Nanobody design against an excisionase family protein

The target is an excisionase family DNA binding protein from Pseudonocardiaceae.

Target sequence: MTADVPELLTYQQAADQLTMSVRSLRRLVNAGKVPHRRIGHLVRFTTDDLTEILASARIAPLPRSPRRPRH

Starting nanobody, numbered sequentially along the chain: QVQLVESGGGSVQAGGSLRLSCAASGVTSGILLMGWFRQAPGKQREFVAAIKISDGKTYYADSVKGRFTITRDNAKNTMYLQMDSLKPEDTAVYYCNAYVKLPGQLIKEYWGQGTQVTVSS

Predicted complex (target, then binder):
Amino acid sequence: MTADVPELLTYQQAADQLTMSVRSLRRLVNAGKVPHRRIGHLVRFTTDDLTEILASARIAPLPRSPRRPRH
Amino acid sequence: QVQLVESGGGSVQAGGSLRLSCAASGVTSGILLMGWFRQAPGKQREFVAAIKISDGKTYYADSVKGRFTITRDNAKNTMYLQMDSLKPEDTAVYYCNAYVKLPGQLIKEYWGQGTQVTVSS
């Protein structure tokens, strides 16, 4: 059972799921604009943190990469 | 396979009400976020409302606050949008949307096929 240990994502893993750059995500964390977890000096994200970021972005869109993927 | 199926669309006169439903099937690890977007002809798709499944927190576009209410039935993986005080501006195709948790800590976005809502003067 994994219920006792929260699933944690790194900056890269979270940024990939949010379709944004690590640089942009780090900027939001440093500005106190997104939920996150701190373990010492490390920053991590739970699935619920990502869900909240995605939900909030629908109201106030997050910064995007200067280049967009082609369809 | 995850599928989202909308129902409840139709035509109504201004001031009327409609209730949209979205049923999710094929979900194995859980739904994280469900919501509605809409798209009128010639316009970009816009956010309408969402509900976070873990705690029931709701989010609304300013244009629908106070008129639309999003709810869910946890037992059925079904989400509802109660639309009251409808205006001609609400005329659009309404799309159900969900973020679903997949194995490997992946989150994937799914869309329904859309249901037409028409509000006449």
């Amino acid at each position: 059972m994994t219920a006792d240990v929260p699933e944690l994502l790194t900056y890269q893993q979270a940024a990939d799921q949010l379709t944004m750059s690590v640089r942009s995500l780090r900027r939001l964390v440093n500005a106190g604009k997104v939920p996150h977890r701190r373990i010492g000096h490390l920053v991590r994200f739970t699935t619920d943190d990502l869900t909240e970021i995605l939900a909030s972005a629908r109201i106030a869109p997050l910064p995007r990469s200067p280049r967009r993927p082609r369809h | 396979q995850v599928q989202l199926v909308e129902s409840g669309g139709g035509s109504v006169q201004a001031g009327g009400s409609l209730r949209l439903s979205c049923a999710a099937s094929g979900v194995t690890s859980g739904i994280l976020l469900m919501g509605w977007f809409r798209q009128a002809p010639g316009k970009q798709r816009e956010f309408v409302a969402a509900i976070k499944i873990s705690d029931g927190k709701t989010y609304y576009a300013d244009s629908v606050k106070g008129r639309f209410t999003i709810t869910r039935d946890n037992a059925k993986n079904t989400m509802y949008l109660q639309m009251d005080s409808l205006k001609p501006e609400d005329t659009a195709v309404y799309y159900c949307n969900a973020y679903v948790k997949l194995p490997g800590q992946l989150i994937k976005e799914y869309w329904g096929q859309g249901t037409q809502v028409t509000v006449s003067s």

Every structure and change in binding described here comes from a computer's prediction of the interface, and none has been measured.

1. The binder's Asn97, in CDR3, hydrogen-bonds to target Arg58. Is Asn97→Pro likely to reinforce the interaction relative to the starting design, our first reference? No, it is predicted to undermine it severely. Proline finds no stable partner, the binder shifts, and its Phe37, Phe47 and Tyr59 lose contacts around target Arg58 and Ile59. Proline cannot offer the side-chain hydrogen bond, and may also distort the backbone.

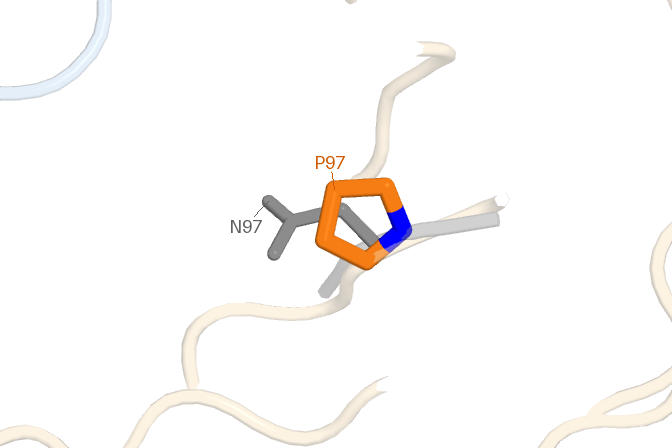
Asn97→Pro with the old binder laid onto the new pose, old side chain gray and new orange; target residues, blue in close-ups, are too distant to appear here. Dashes in these pictures mark polar contacts in a single prediction; the text counts only contacts that most of the models share.

2. Tyr59, in the binder's CDR2, hydrogen-bonds to target Glu52 and rests against Ala55 and Ile59. Does Tyr59→His give better affinity than the reference has? No, predicted affinity is much poorer. Histidine keeps both nonpolar contacts, but the hydrogen bond disappears and the binder moves. The shorter side chain probably cannot reach the carboxylate as the tyrosine hydroxyl does.

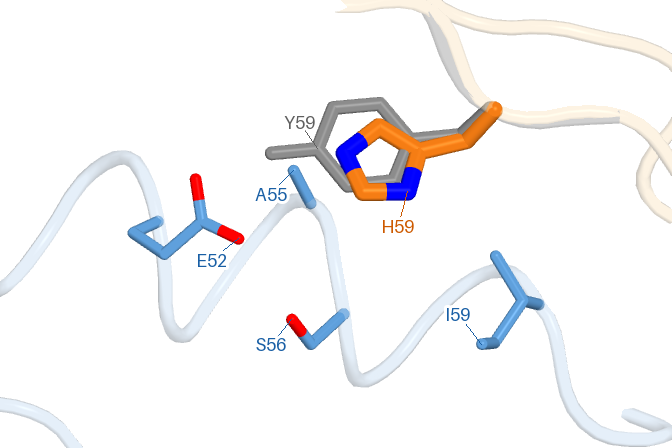
Tyr59→His beside target Glu52, Ala55, Ser56 and Ile59, with the old binder laid onto the new pose.

3. The binder's Lys52, also in CDR2, forms salt bridges with target Asp48 and Glu52 and touches Thr51. Would Lys52→Arg make it bind any differently? Yes, it is expected to bind more weakly. Arginine still pairs with Glu52, but meets Asp48 through packing and a hydrogen bond to its backbone instead of a salt bridge. Although the charge is unchanged, lysine's compact tip seems to fit better between the two acids.

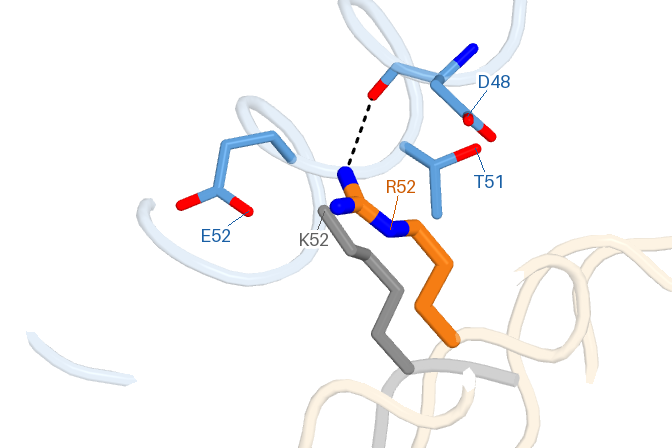
Lys52→Arg with target Asp48, Thr51 and Glu52.

4. Leu32, in the binder's CDR1, lies against target Thr47 and Thr51. What does Leu32→Phe do to the interaction? It greatly loosens the modelled interaction. The binder can no longer be placed reliably, so there are no new contacts to interpret. A rigid aromatic ring may be too bulky for this spot on the target helix.

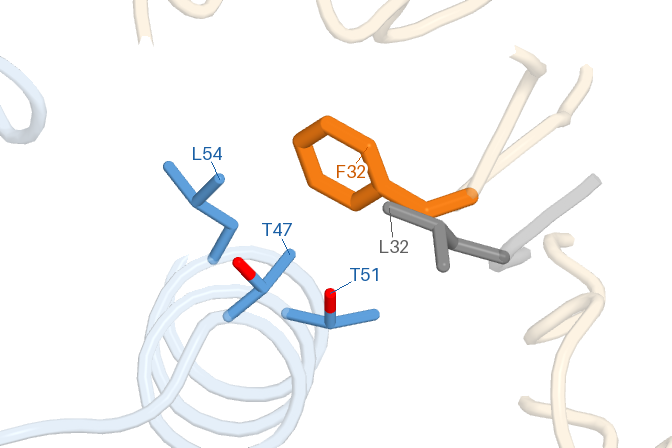
Leu32→Phe with target Thr47, Thr51 and Leu54.

5. Next along CDR1, Leu33 covers target Ala55. Is Leu33→Asn likely to strengthen the interaction? No, the prediction is a large loss, with the binder's position left uncertain. Alanine offers only a methyl group as its side chain, so a polar amide is plausibly a poor substitute for leucine's hydrocarbon surface.

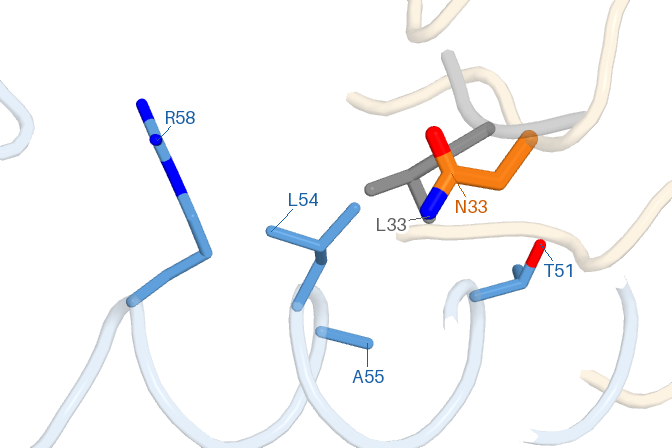
Leu33→Asn with target Thr51, Leu54, Ala55 and Arg58.

6. Does Leu32→Arg, replacing the binder's leucine against target Thr47 and Thr51, improve on the reference's affinity? No, computed affinity is poorer. Arginine still touches both threonines, while in CDR3 Leu106 gains contact with target Gln17 and Gln105 loses its packing against target Glu7. The arginine stem can apparently stand in for leucine, but its charge gains no salt bridge to repay bringing it to the interface.

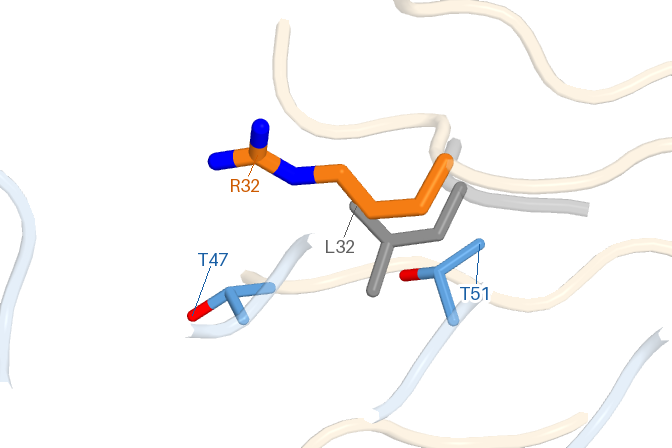
Leu32→Arg with target Thr47 and Thr51.

7. The binder's Tyr59 meets target Glu52, Ala55 and Ile59, while its CDR3 residue Ile107 touches target Leu50 and makes a backbone hydrogen bond to Gln17. Would Tyr59→Asn/Ile107→Lys alter binding? Yes, it is predicted to be far weaker, and no dependable arrangement emerges. Both replacements put polar groups where nonpolar surfaces meet in the reference, but their shares of the damage cannot be separated.

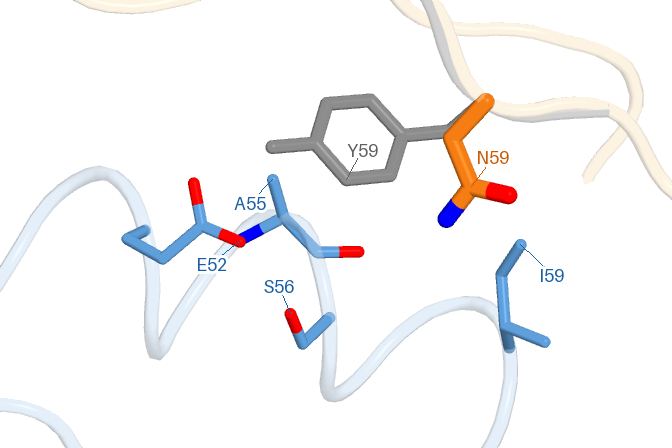
Tyr59→Asn near target Glu52, Ala55, Ser56 and Ile59, with the variant laid onto the earlier design's pose.

8. The binder's Lys52 bridges target Asp48 and Glu52, and its Asn97 bonds to target Arg58. What happens to the interaction with Lys52→Tyr/Asn97→Glu? It loosens sharply in the prediction, which settles on no trustworthy complex. Removing the positive charge between two acids is a plausible cause. Glutamate might in principle pair with Arg58, but this double replacement cannot tell us what it does alone.

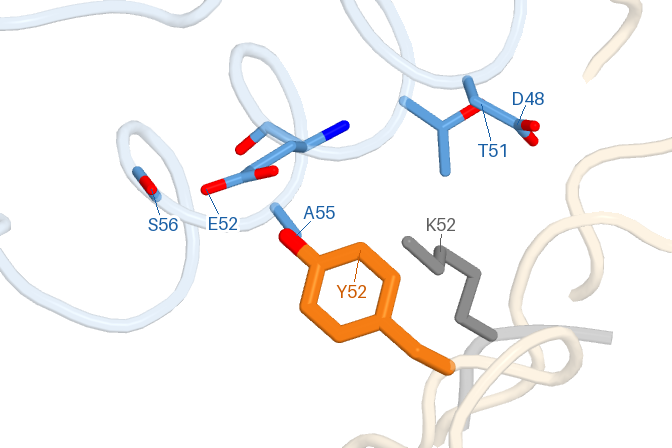
Lys52→Tyr with target Asp48, Thr51, Glu52, Ala55 and Ser56.

9. The binder's Ile107 contacts target Leu50 and has a backbone hydrogen bond with Gln17. Is Ile107→Ser likely to reinforce the interaction? No, it is expected to undermine it. Serine only grazes Gln17, keeping neither the hydrogen bond nor the Leu50 contact, although the binder's Leu106 now leans on Gln17. A substantial nonpolar side chain at 107 probably helps seat this stretch of CDR3.

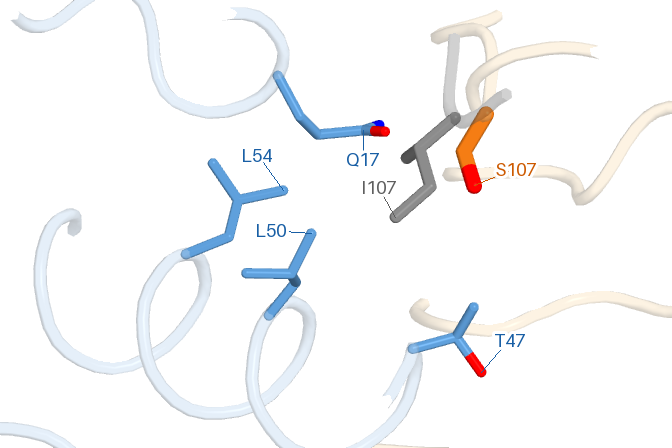
Ile107→Ser with target Gln17, Thr47, Leu50 and Leu54.

10. With the binder's Leu32 on target Thr47 and Thr51, and its Asn97 bonded to target Arg58, does Leu32→Pro/Asn97→Lys give better affinity? No, modelled affinity is far poorer, and the docking is too uncertain to read. Proline could bend CDR1 out of shape, and lysine could repel Arg58. Either or both may be responsible.

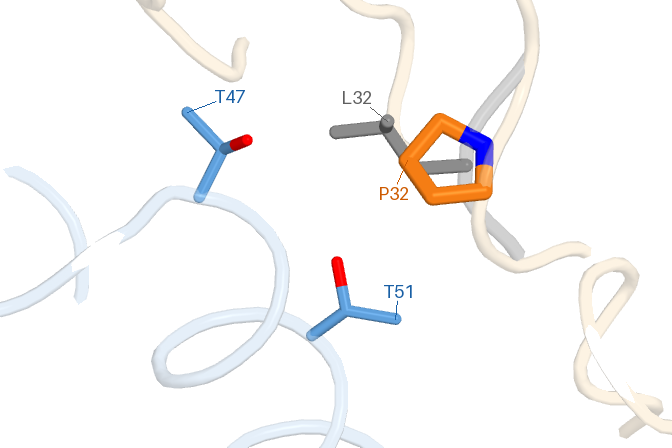
Leu32→Pro with target Thr47 and Thr51.

11. Would Leu32→Thr, at the same CDR1 contact with target Thr47 and Thr51, leave the binder holding on any differently? Yes, more weakly, according to the prediction. Threonine touches Thr51 and hydrogen-bonds to it but no longer reaches Thr47, and the binder's Phe47 parts from target Ile59. A new hydrogen bond need not be a net gain, perhaps because both hydroxyls must give up water to form it.

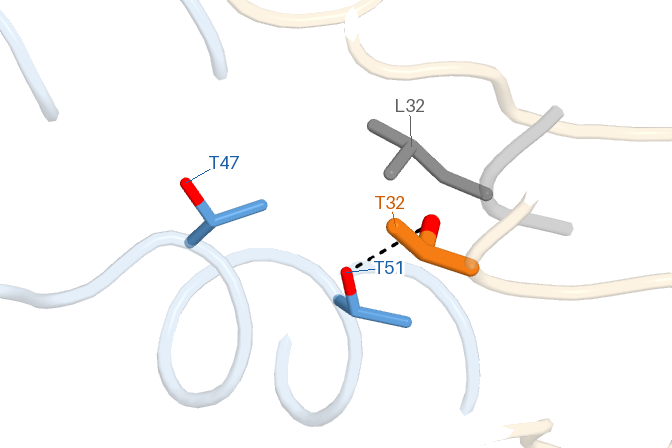
Leu32→Thr with target Thr47 and Thr51.

12. The binder's Leu32 spans target Thr47 and Thr51, whereas Leu106 in CDR3 only brushes target Gln17. What does Leu32→Ala/Leu106→Ile do to the interaction? It tightens the predicted interaction, and this variant becomes the reference. Ala32 touches just Thr51, and Ile106 remains marginal. The binder's Gln105 gains target Leu9 and its Ile107 gains Leu54, while its Phe47 and Tyr99 lose target Ile59 and Arg58, respectively. A small nonpolar residue at 32 may let the loops settle better, though this variant alone cannot assign the credit.

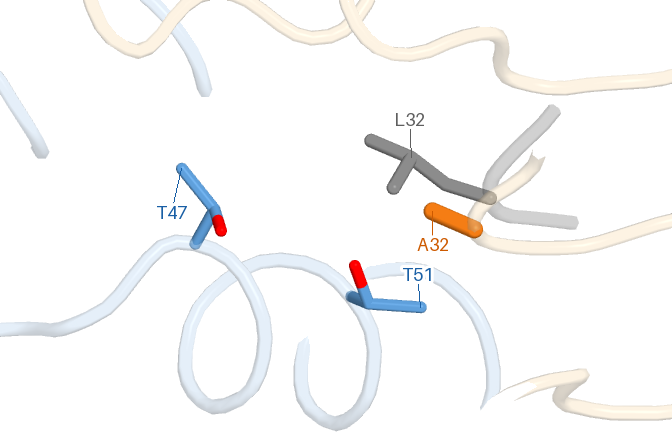
Leu32→Ala with target Thr47 and Thr51.

13. In the new reference, Tyr99 of CDR3 rests on target Leu54. Is Tyr99→Thr likely to strengthen the interaction? No, it is predicted to weaken it greatly. Threonine scarcely reaches target Thr51, Leu54 and Arg58. The binder's Lys101 now pairs with target Asp48, which loses its bonds to Lys52 and Ser54 of CDR2. The large ring seems to fill space that keeps the surrounding contacts in register.

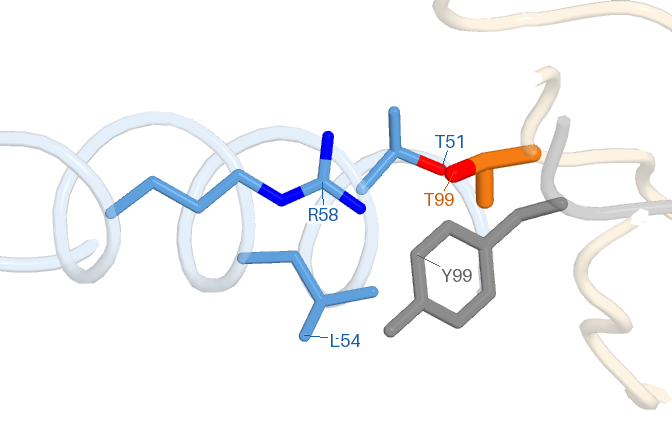
Tyr99→Thr with target Thr51, Leu54 and Arg58.

14. Does Leu33→Glu, where the binder's leucine covers target Ala55, yield better affinity than the reference has? No, computed affinity falls steeply, and the binder has no reliable placement. Burying a carboxylate against a methyl group would be costly, and the nearby target Arg58 apparently offers no rescue.

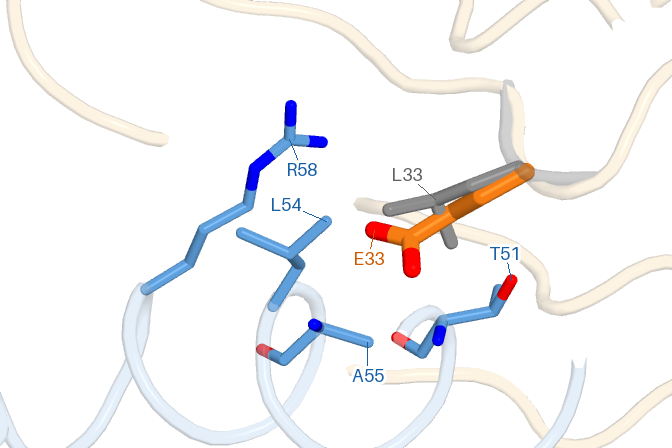
Leu33→Glu near target Thr51, Leu54, Ala55 and Arg58, with the variant laid onto the earlier design's pose.

15. The binder's Asn97 still hydrogen-bonds to target Arg58. Would Asn97→Asp change how it binds? Yes, it is expected to bind more strongly, and Asp97 joins Ala32 and Ile106 in the reference. The hydrogen bond becomes a salt bridge. Elsewhere the binder's Phe47 regains target Ile59, and its Ile107 loses target Leu50. Aspartate has nearly the shape of asparagine, so it probably adds a complementary charge while preserving the fit.

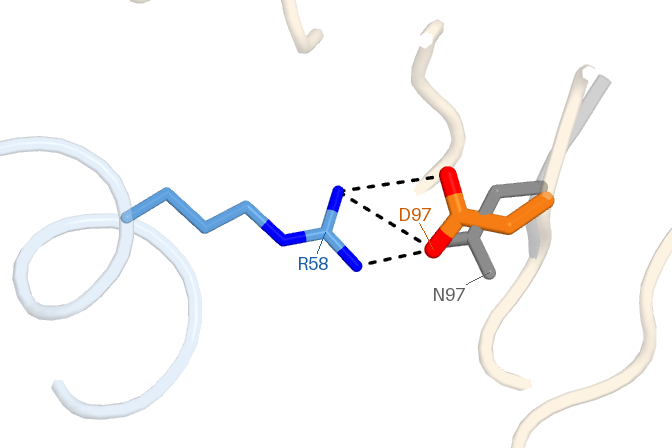
Asn97→Asp with target Arg58.

16. What does Asp97→Met do to the interaction, given that the binder's aspartate pairs with target Arg58? It loosens the modelled interaction a great deal. Methionine makes no lasting contact with the target, and the binder changes position. As with proline, the side chain has no oxygen to offer the arginine, which suggests that this polar link helps orient the binder.

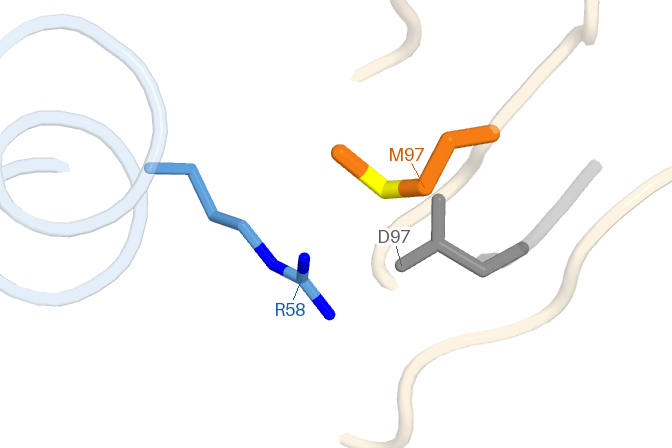
Asp97→Met with target Arg58.

17. Is Leu33→Val, at the binder's contact with target Ala55, likely to reinforce the interaction? No, it is predicted to undermine it badly, leaving no convincing bound arrangement. Valine is nonpolar too, but it is shorter and branches closer to the backbone. Taken with the asparagine and glutamate variants, this suggests that position 33 depends on leucine's reach and shape as well as its hydrophobicity.

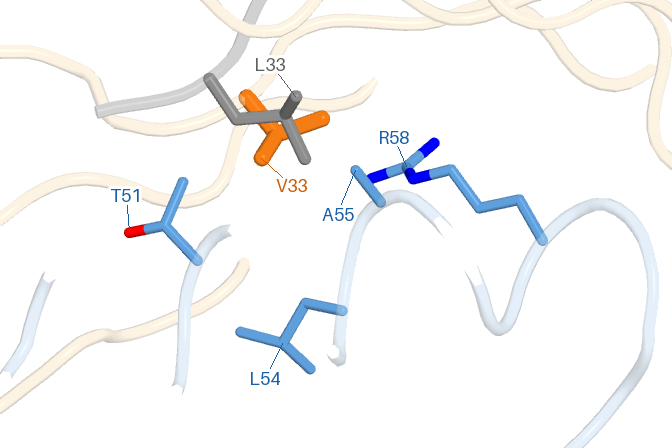
Leu33→Val with target Thr51, Leu54, Ala55 and Arg58.

18. The binder's Ala32 touches only target Thr51. Does Ala32→Leu, restoring the starting residue, give better affinity? No, predicted affinity is poorer. Leucine recovers target Thr47, and the binder's Ile107 switches from target Leu54 back to Leu50. Because Ile106 and Asp97 stay in the binder, this comparison isolates a benefit from alanine, possibly through the way it lets CDR3 sit. Size cannot be the whole explanation, since threonine is also smaller than leucine yet fares worse than it.

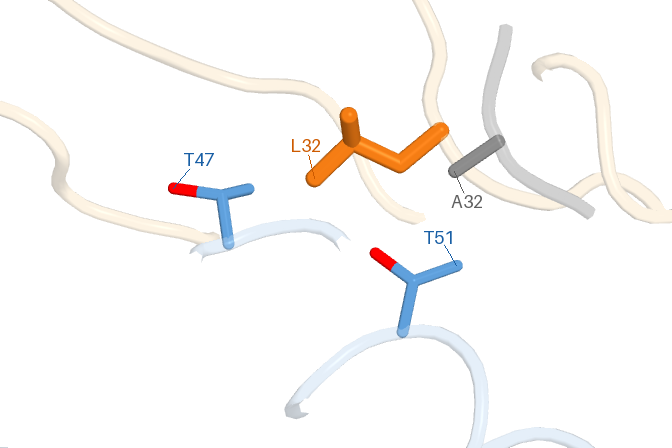
Ala32→Leu with target Thr47 and Thr51.

19. The binder's Tyr99 and Ile107 both lie against target Leu54, and Ile107 also has its backbone bond to target Gln17. Would Tyr99→Arg/Ile107→Gln make a difference to binding? Yes, it is computed to be much weaker. Arg99 still touches Leu54, but Gln107 trades both of isoleucine's contacts for a hydrogen bond to target Thr51, and the binder's Phe47 loses target Ile59. Polar side chains probably cover this nonpolar patch poorly, though neither replacement can be blamed individually.

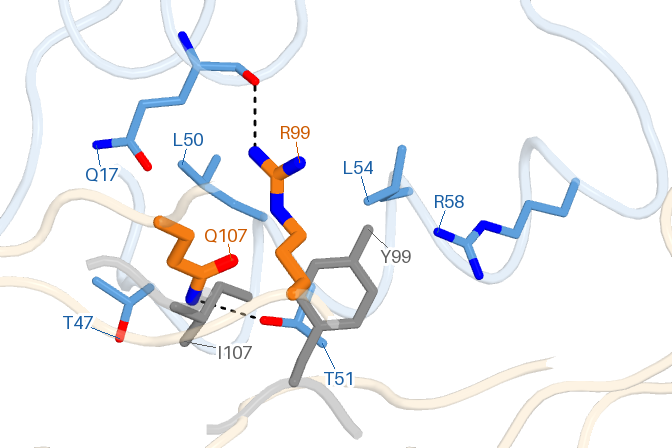
Tyr99→Arg/Ile107→Gln with target Gln17, Thr47, Leu50, Thr51, Leu54 and Arg58.

The best design overall is variant 15, which carries Leu32→Ala/Asn97→Asp/Leu106→Ile. It is predicted to bind better than the starting nanobody, and its interface is modelled with confidence.

Final sequence: QVQLVESGGGSVQAGGSLRLSCAASGVTSGIALMGWFRQAPGKQREFVAAIKISDGKTYYADSVKGRFTITRDNAKNTMYLQMDSLKPEDTAVYYCDAYVKLPGQIIKEYWGQGTQVTVSS

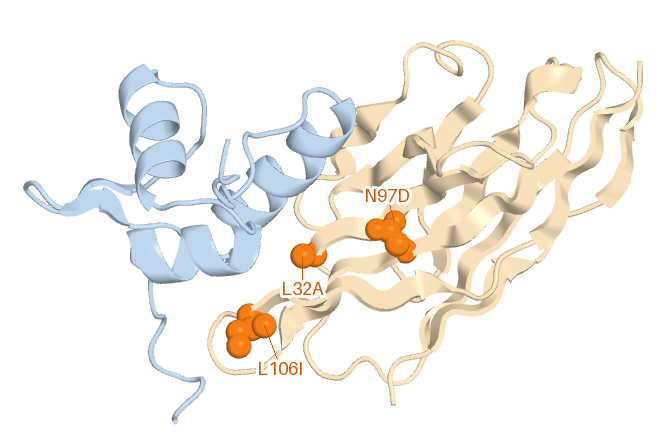
The whole final complex, with the target pale blue, the binder pale orange and the side chains that differ from the start as orange spheres.

What, then, does this target want from a binder? The predictions favor matching the charges along its helical face from Asp48 to Ile59. Target Arg58 takes salt bridges from the binder's Asp97 and Glu109, with framework Phe37 and Phe47 alongside, and a short acid is the best residue tried at 97. Target Asp48 and Glu52 are served by CDR2, where Lys52 bridges both, Ser54 bonds to the former, and Lys57 and Tyr59 engage the latter.

Between these charged sites, the predictions favor closely fitted nonpolar side chains: the binder's small Ala32 against target Thr51, its Leu33 over target Ala55, and its Tyr99 and Ile107 on target Leu54. The binder's Gln105 and Ile107 also tie CDR3 to target Gln17 through backbone hydrogen bonds. Its Ile106 is carried along with no demonstrated benefit of its own.

The predictions disfavor bulky or polar residues at binder position 32, polar ones at 33 and 107, a small residue in place of the ring at 99, and any replacement at 97 that gives up the link to the target's arginine. Even the seemingly mild Leu33→Val, Lys52→Arg and Tyr59→His lower predicted affinity, so at those positions the favored side chain needs a particular length and shape as well as suitable chemistry.